# Fitting a helical minibinder to a MoaD/ThiS family protein

A methionine sits just ahead of the three glycines that end this target, a bacterial MoaD/ThiS family protein. It marks one end of a site that continues across strands bearing two phenylalanines and a tyrosine.

Target sequence: MTALNTSNQPTINLNLYATLSTYRPRNPSHYPIQSGMTLGELVEQLLIPSSTAVTVFVNGKTVAMDSQLRGNEEVKIFPLMGGG

Starting binder, 94 residues: PVPSLAQLKRMLFELLQVMEEVVEEEQPPEQRRRFRREARELRREIRRGRVSERLLRKLRRLARRFLGDDGREYAEMYLRRVRRGLREFERAAQ

All structures and binding effects described here were computed, and none was measured in an experiment.

The binder started with two helices against the site. On helix 1, Met11 and Glu14 touched target Met81, Val18 and Val22 lay against target Phe78, and Glu21 and Glu25 hydrogen-bonded to the target's Ala18 backbone and Tyr17, respectively. On helix 4, Asp70, Glu73 and Tyr74 gathered around target Phe57, while Tyr78 and Arg81 reached the target's tail. Each mutant was made from the working design, the best one up to that point, and compared with it.

## 1. M11Q+R81Q+F89Y

With M11Q+R81Q+F89Y in the binder, predicted binding went up. Gln11 rested against target Met81, as the methionine had. Arg81 had touched target Leu80 and hydrogen-bonded to the target's Met81 backbone, whereas Gln81 simply lay against that methionine, which binder Glu14 no longer touched. Position 89 had no lasting contact either way. Neutral glutamine may suit this uncharged tail, but no single swap could be credited. All three entered the working design.

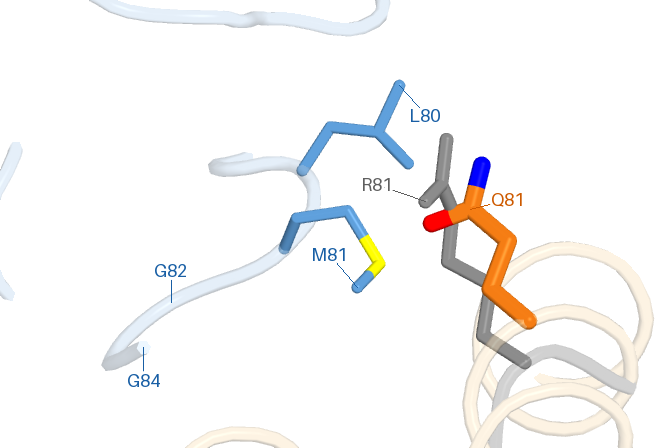
R81Q beside target Leu80, Met81, Gly82 and Gly84, with the old side chain gray, the new one orange and target residues blue. In every panel, a dashed line is a polar contact in that particular model; the text follows the consensus of the predictions, so the two can differ.

## 2. E76D

As for E76D, the mutant was predicted to bind about as tightly as the working design. Neither acid at this helix 4 position held onto the target, so shortening it presumably mattered little. A few contacts slipped elsewhere, including binder Gln81 on target Met81, without evident cost. Glu76 stayed.

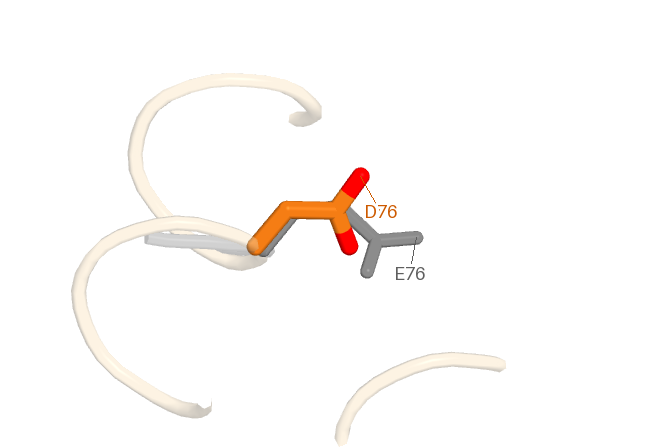
E76D, with no target residue near enough to draw.

## 3. E73V+Y78V+Q81R

E73V+Y78V+Q81R was a probable wash in the predictions. Val73 lay on target Phe57, as the glutamate had. Val78 gave up the tyrosine's contacts with target Leu80 and Met81 and its hydrogen bond to the target's Gly82 backbone, while position 81 shifted from target Met81 to Leu80. Either the tyrosine's contacts were dispensable or another swap offset their loss. The set was not kept.

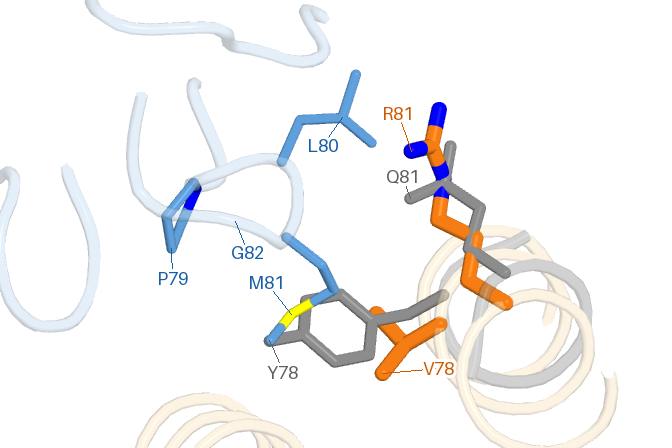
Q81R and Y78V beside target Pro79, Leu80, Met81 and Gly82.

## 4. D70N+Y74F+Y78W

The predicted affinity of D70N+Y74F+Y78W trailed the working design's by a wide margin. Asn70 gained a hydrogen bond to the target's Gly60 backbone but lost the aspartate's salt bridge to target Lys76. Phe74, lacking a hydroxyl, lost the bond to the target's Pro79 backbone and touched only target Phe78. Trp78 still covered target Leu80 and Met81, without the bond to Gly82. Removing these polar anchors together probably caused the drop, and the mutant was discarded.

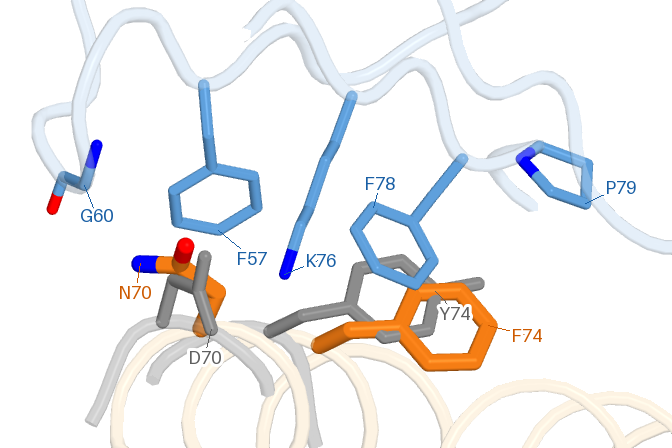
D70N and Y74F among target Phe57, Gly60, Lys76, Phe78 and Pro79.

## 5. V18A

What V18A did to predicted binding was improve it. The valine on helix 1 had touched target Tyr17, Phe78 and Pro79, and the alanine touched only Phe78. However, binder Glu14 gained a hydrogen bond to target Thr19, and binder Gln81 gained one to the target's Met81 backbone. I would infer that the branched valine had crowded this spot and that a methyl group let the binder settle. V18A was carried forward.

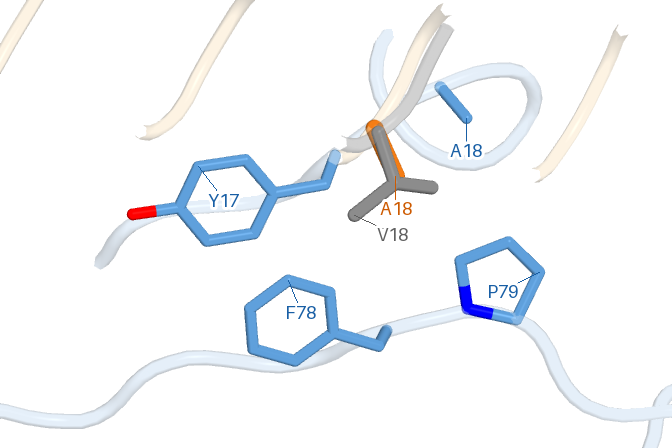
V18A facing target Tyr17, Ala18, Phe78 and Pro79.

## 6. E30R

When E30R was made, predicted binding stayed about where it was. This helix 2 position had no persistent target contact with either charge, which likely explains the indifference. Binder Val82 picked up a contact with target Met81, to no apparent benefit. Glu30 was retained.

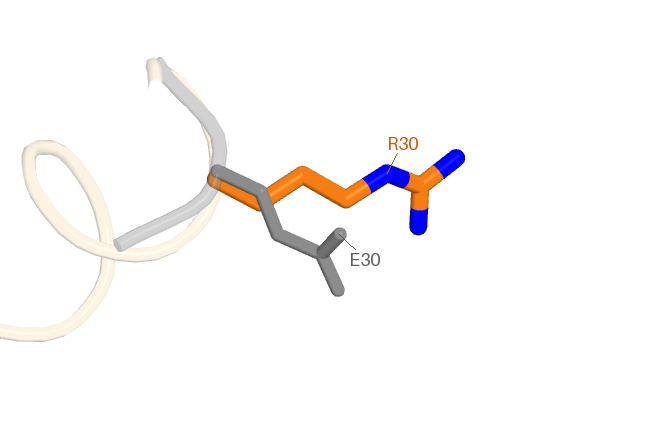
E30R, with no target residue within drawing range.

## 7. V22I+D70G+Q81N

Turning to V22I+D70G+Q81N, the binder was expected to hold the target far more loosely. It could not be placed reliably, so only the old contacts offered clues. Val22 had nestled against target Tyr17 and Phe78, Asp70 had paired with target Lys76, and Gln81 had bonded to the target's Met81 backbone. Glycine removes the charge and tends to weaken a helix, while asparagine shortens the reach to the tail. Any of the swaps could have contributed, and none was kept.

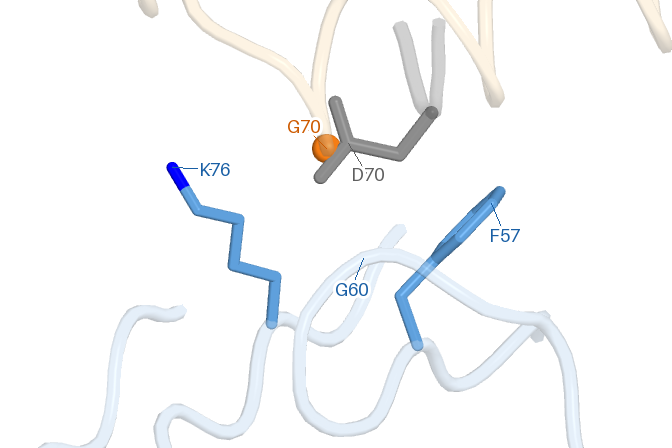
D70G beside target Phe57, Gly60 and Lys76.

## 8. E14V+E26T+E73V

E14V+E26T+E73V came out of the modelling as a probable improvement. Val14 packed against target Thr19, replacing a hydrogen bond there and a contact with target Pro79. Glu26 had formed a salt bridge to target Lys76 but also sat near the like-charged target Glu74, and Thr26 engaged neither. Val73 put a nonpolar side chain on target Phe57.

Elsewhere, binder Val82 met target Met81, and binder Asp70 stopped packing on target Lys76 but kept its salt bridge. Less repulsion and fewer acids against nonpolar surface could both have helped. E73V had also appeared in the neutral mutant 3, so its own share remained unclear. All three swaps joined the working design.

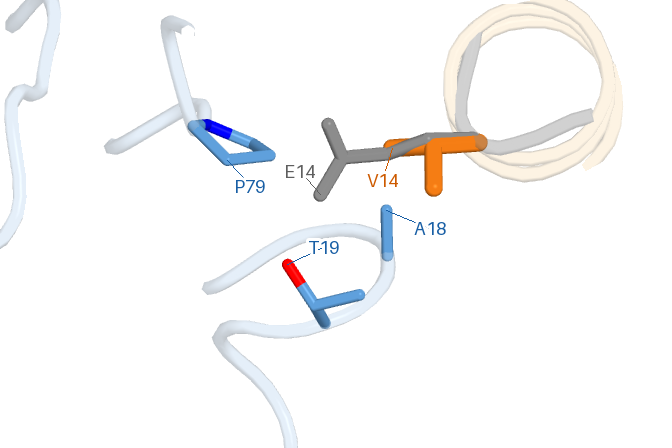
E14V near target Ala18, Thr19 and Pro79.

## 9. E21R+E25A+Y74F

The computed affinity of E21R+E25A+Y74F fell far short of the working design's, and the binder adopted a different pose. Arg21 left target Tyr17 and the Ala18 backbone and only grazed target Gly82. Ala25 lost the hydrogen bond to target Tyr17. Phe74 found target Thr55 and Met81 alongside Phe57 and Phe78, but had no bond to the Pro79 backbone. The lost hydrogen bonds had probably fixed the binder's orientation, which nonpolar packing does less precisely. The set was dropped.

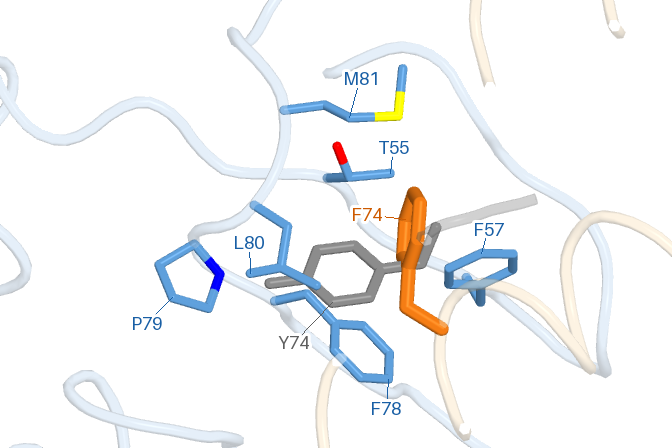
Y74F among target Thr55, Phe57, Phe78, Pro79, Leu80 and Met81.

## 10. E20S

What E20S did to predicted binding was essentially nothing. Although it neighbours Glu21 on helix 1, position 20 made no sustained target contact as glutamate or serine, so there was presumably little to lose. The working design kept Glu20.

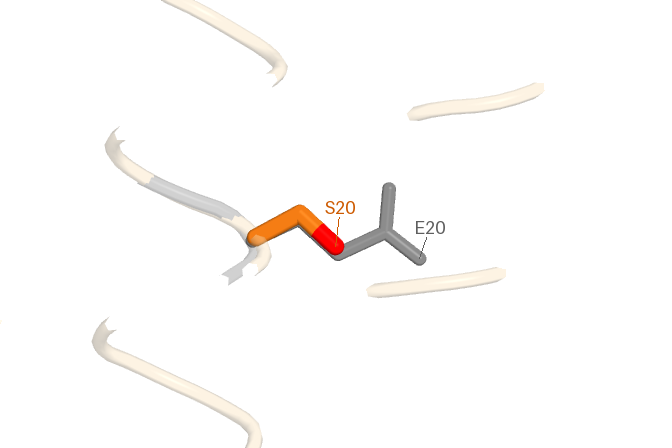
E20S, with no target residue close enough to appear.

## 11. Q17Y+E25M+Q81M

With Q17Y+E25M+Q81M in place, predicted binding went down sharply, and no dependable pose emerged. Binder Gln17 had rested on target Ala18, where a tyrosine might be too bulky. Methionine side chains could hardly replace the hydrogen bonds from binder Glu25 to target Tyr17 and from binder Gln81 to the target's Met81 backbone. These remained guesses, and the swaps were set aside.

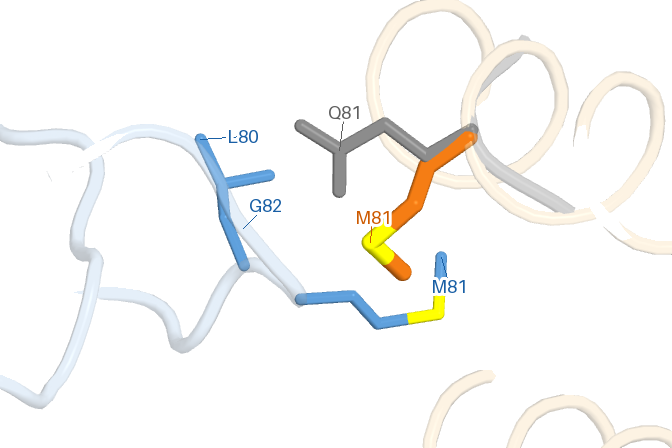
Q81M, superimposed on the working design's pose, beside target Leu80, Met81 and Gly82.

## 12. D70E+V73I+Y74W

As for D70E+V73I+Y74W, it was predicted to bind more loosely. Glu70 kept the salt bridge to target Lys76 and added a bond to the target's Gly60 backbone, but came close to the acidic target Glu74. Ile73 stayed on target Phe57, Trp74 reproduced the tyrosine's contacts, including the bond to the target's Pro79 backbone, and binder Tyr78 now touched Pro79 too. Repulsion or crowding from three larger side chains might be responsible, though the contacts did not settle it. The working design stood.

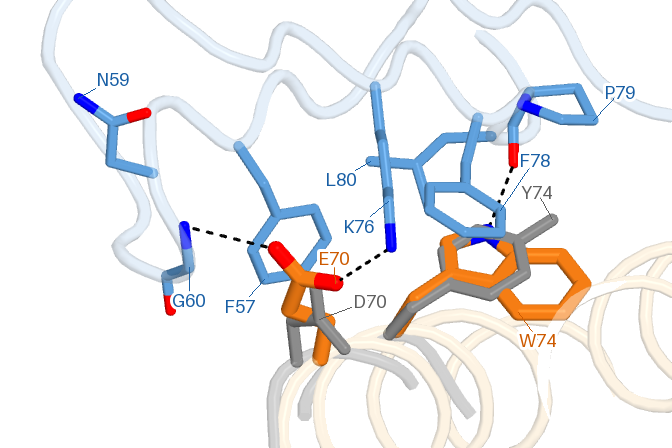
Y74W and D70E among target Phe57, Asn59, Gly60, Lys76, Phe78, Pro79 and Leu80.

## 13. V14L+E21L+Y74H

V14L+E21L+Y74H was a probable impairment, and a large one in the predictions. No trustworthy complex was obtained. Leu14 added bulk where valine had met target Thr19, and Leu21 could not supply the glutamate's bond to the target's Ala18 backbone. His74 may have been too short to cover target Phe57 and Phe78 while reaching the Pro79 backbone. None of the swaps was adopted.

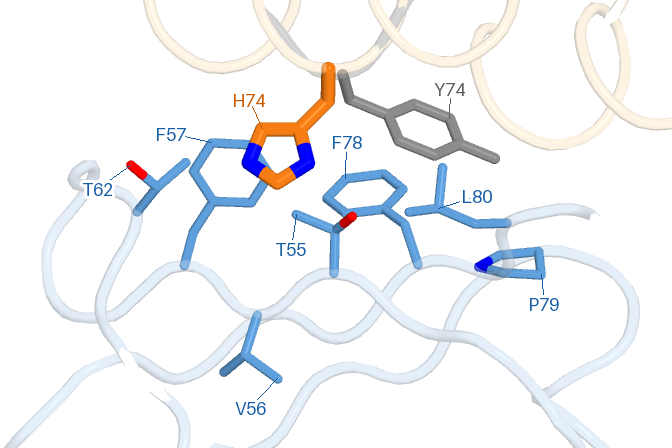
Y74H, overlaid on the working design's pose, among target Thr55, Val56, Phe57, Thr62, Phe78, Pro79 and Leu80.

## 14. E21M+Q81I+V82G

The affinity predicted for E21M+Q81I+V82G lay far below the working design's, with no credible placement on the target. Binder Glu21 and Gln81 had bonded to the backbone at target Ala18 and Met81, respectively, and both became nonpolar. Gly82 also removed the valine that had touched target Met81. Both helices plausibly lost their grip together, and the mutant was not kept.

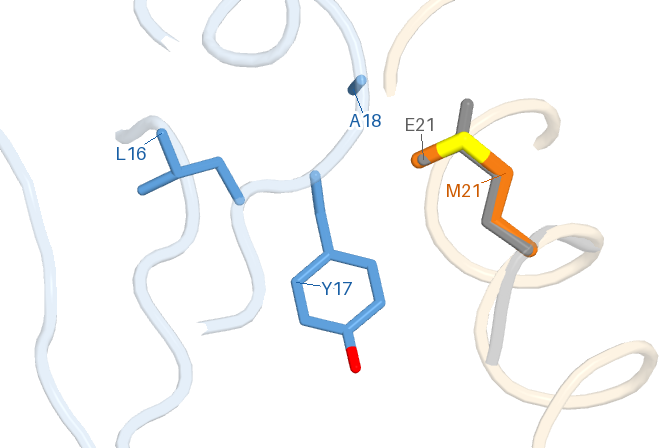
E21M, placed in the working design's pose, beside target Leu16, Tyr17 and Ala18.

## 15. D70K+M77N+Q81I

What D70K+M77N+Q81I did to computed binding was reduce it greatly, leaving the pose uncertain. Lys70 would put a positive charge where aspartate had paired with target Lys76. Asn77 shortened the side chain that had lain on target Thr55, and Ile81 removed the amide bonded to the target's Met81 backbone. Charge reversal was a natural suspect but was not isolated. The working design was unchanged.

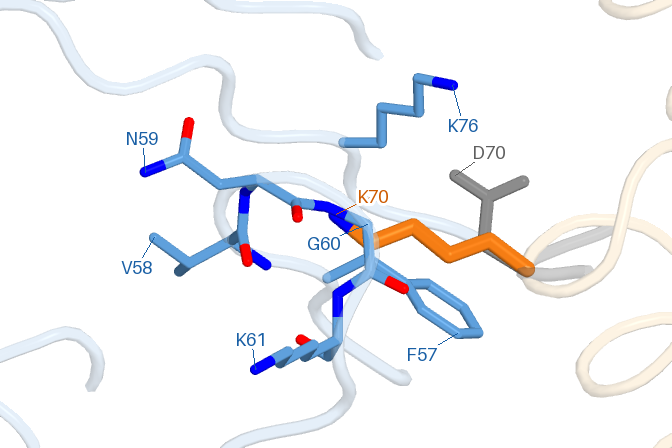
D70K, superimposed on the working design's pose, near target Phe57, Val58, Asn59, Gly60, Lys61 and Lys76.

## 16. E21P+E25I+Y78S

Once E21P+E25I+Y78S was introduced, predicted binding dropped steeply, and the binder found no convincing pose. Both glutamates that had bonded to the target's Tyr17 and Ala18 were gone, and proline probably distorted helix 1. Ser78 was likely too small to cover target Leu80 and Met81, although mutant 3 had lost those contacts without net harm. These swaps were discarded.

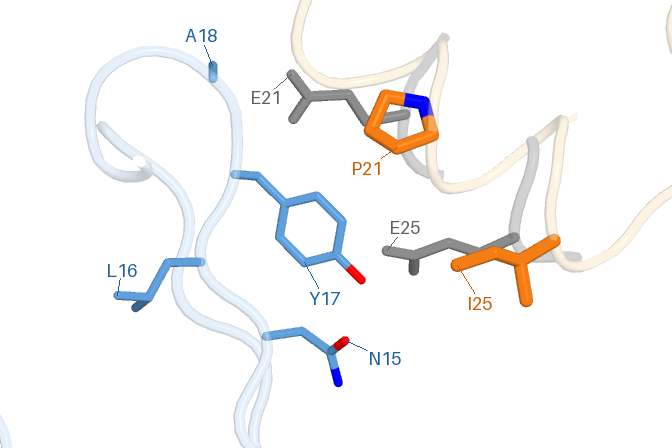
E21P and E25I, overlaid on the working design's pose, beside target Asn15, Leu16, Tyr17 and Ala18.

## The resulting design

Mutant 8 was the best overall, carrying M11Q+E14V+V18A+E26T+E73V+R81Q+F89Y. It was predicted to bind far better than the start, with a confidently modelled interface.

Final binder: PVPSLAQLKRQLFVLLQAMEEVVEETQPPEQRRRFRREARELRREIRRGRVSERLLRKLRRLARRFLGDDGRVYAEMYLRQVRRGLREYERAAQ

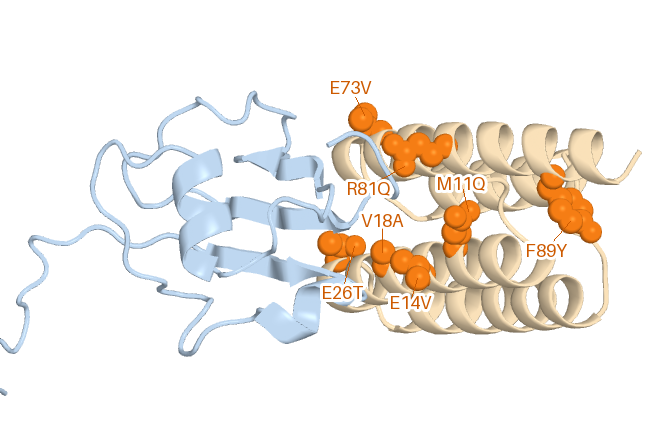
The final complex, with the target pale blue, the binder pale orange and side chains that differ from the start as orange spheres.

## What this target wants

The predictions favored compact nonpolar packing held in register by polar anchors. On helix 1, that meant glutamates at 21 and 25 for the target's Ala18 backbone and Tyr17, valine at 22 against target Tyr17 and Phe78, and valine at 14 against target Thr19. Alanine over valine at binder position 18 was the only gain traced to a single swap.

On helix 4, they favored Asp70 for target Lys76, Val73 on target Phe57, and Tyr74 to span both target phenylalanines and bond to the Pro79 backbone. Binder Met77 covered target Thr55, while binder Gln11, Tyr78, Gln81 and Val82 gathered around target Met81. Positions 78 and 81 tolerated valine and arginine in one combination, and the swaps at noncontacting positions 20, 30 and 76 made little difference.

The predictions argued against stripping hydrogen-bonding groups from binder positions 21, 25, 74 and 81, removing the negative charge at 70, enlarging 70, 73 and 74 together, or placing an acid near target Glu74. These warnings all came from combined swaps, so they apply more securely to the overall pattern than to any one residue.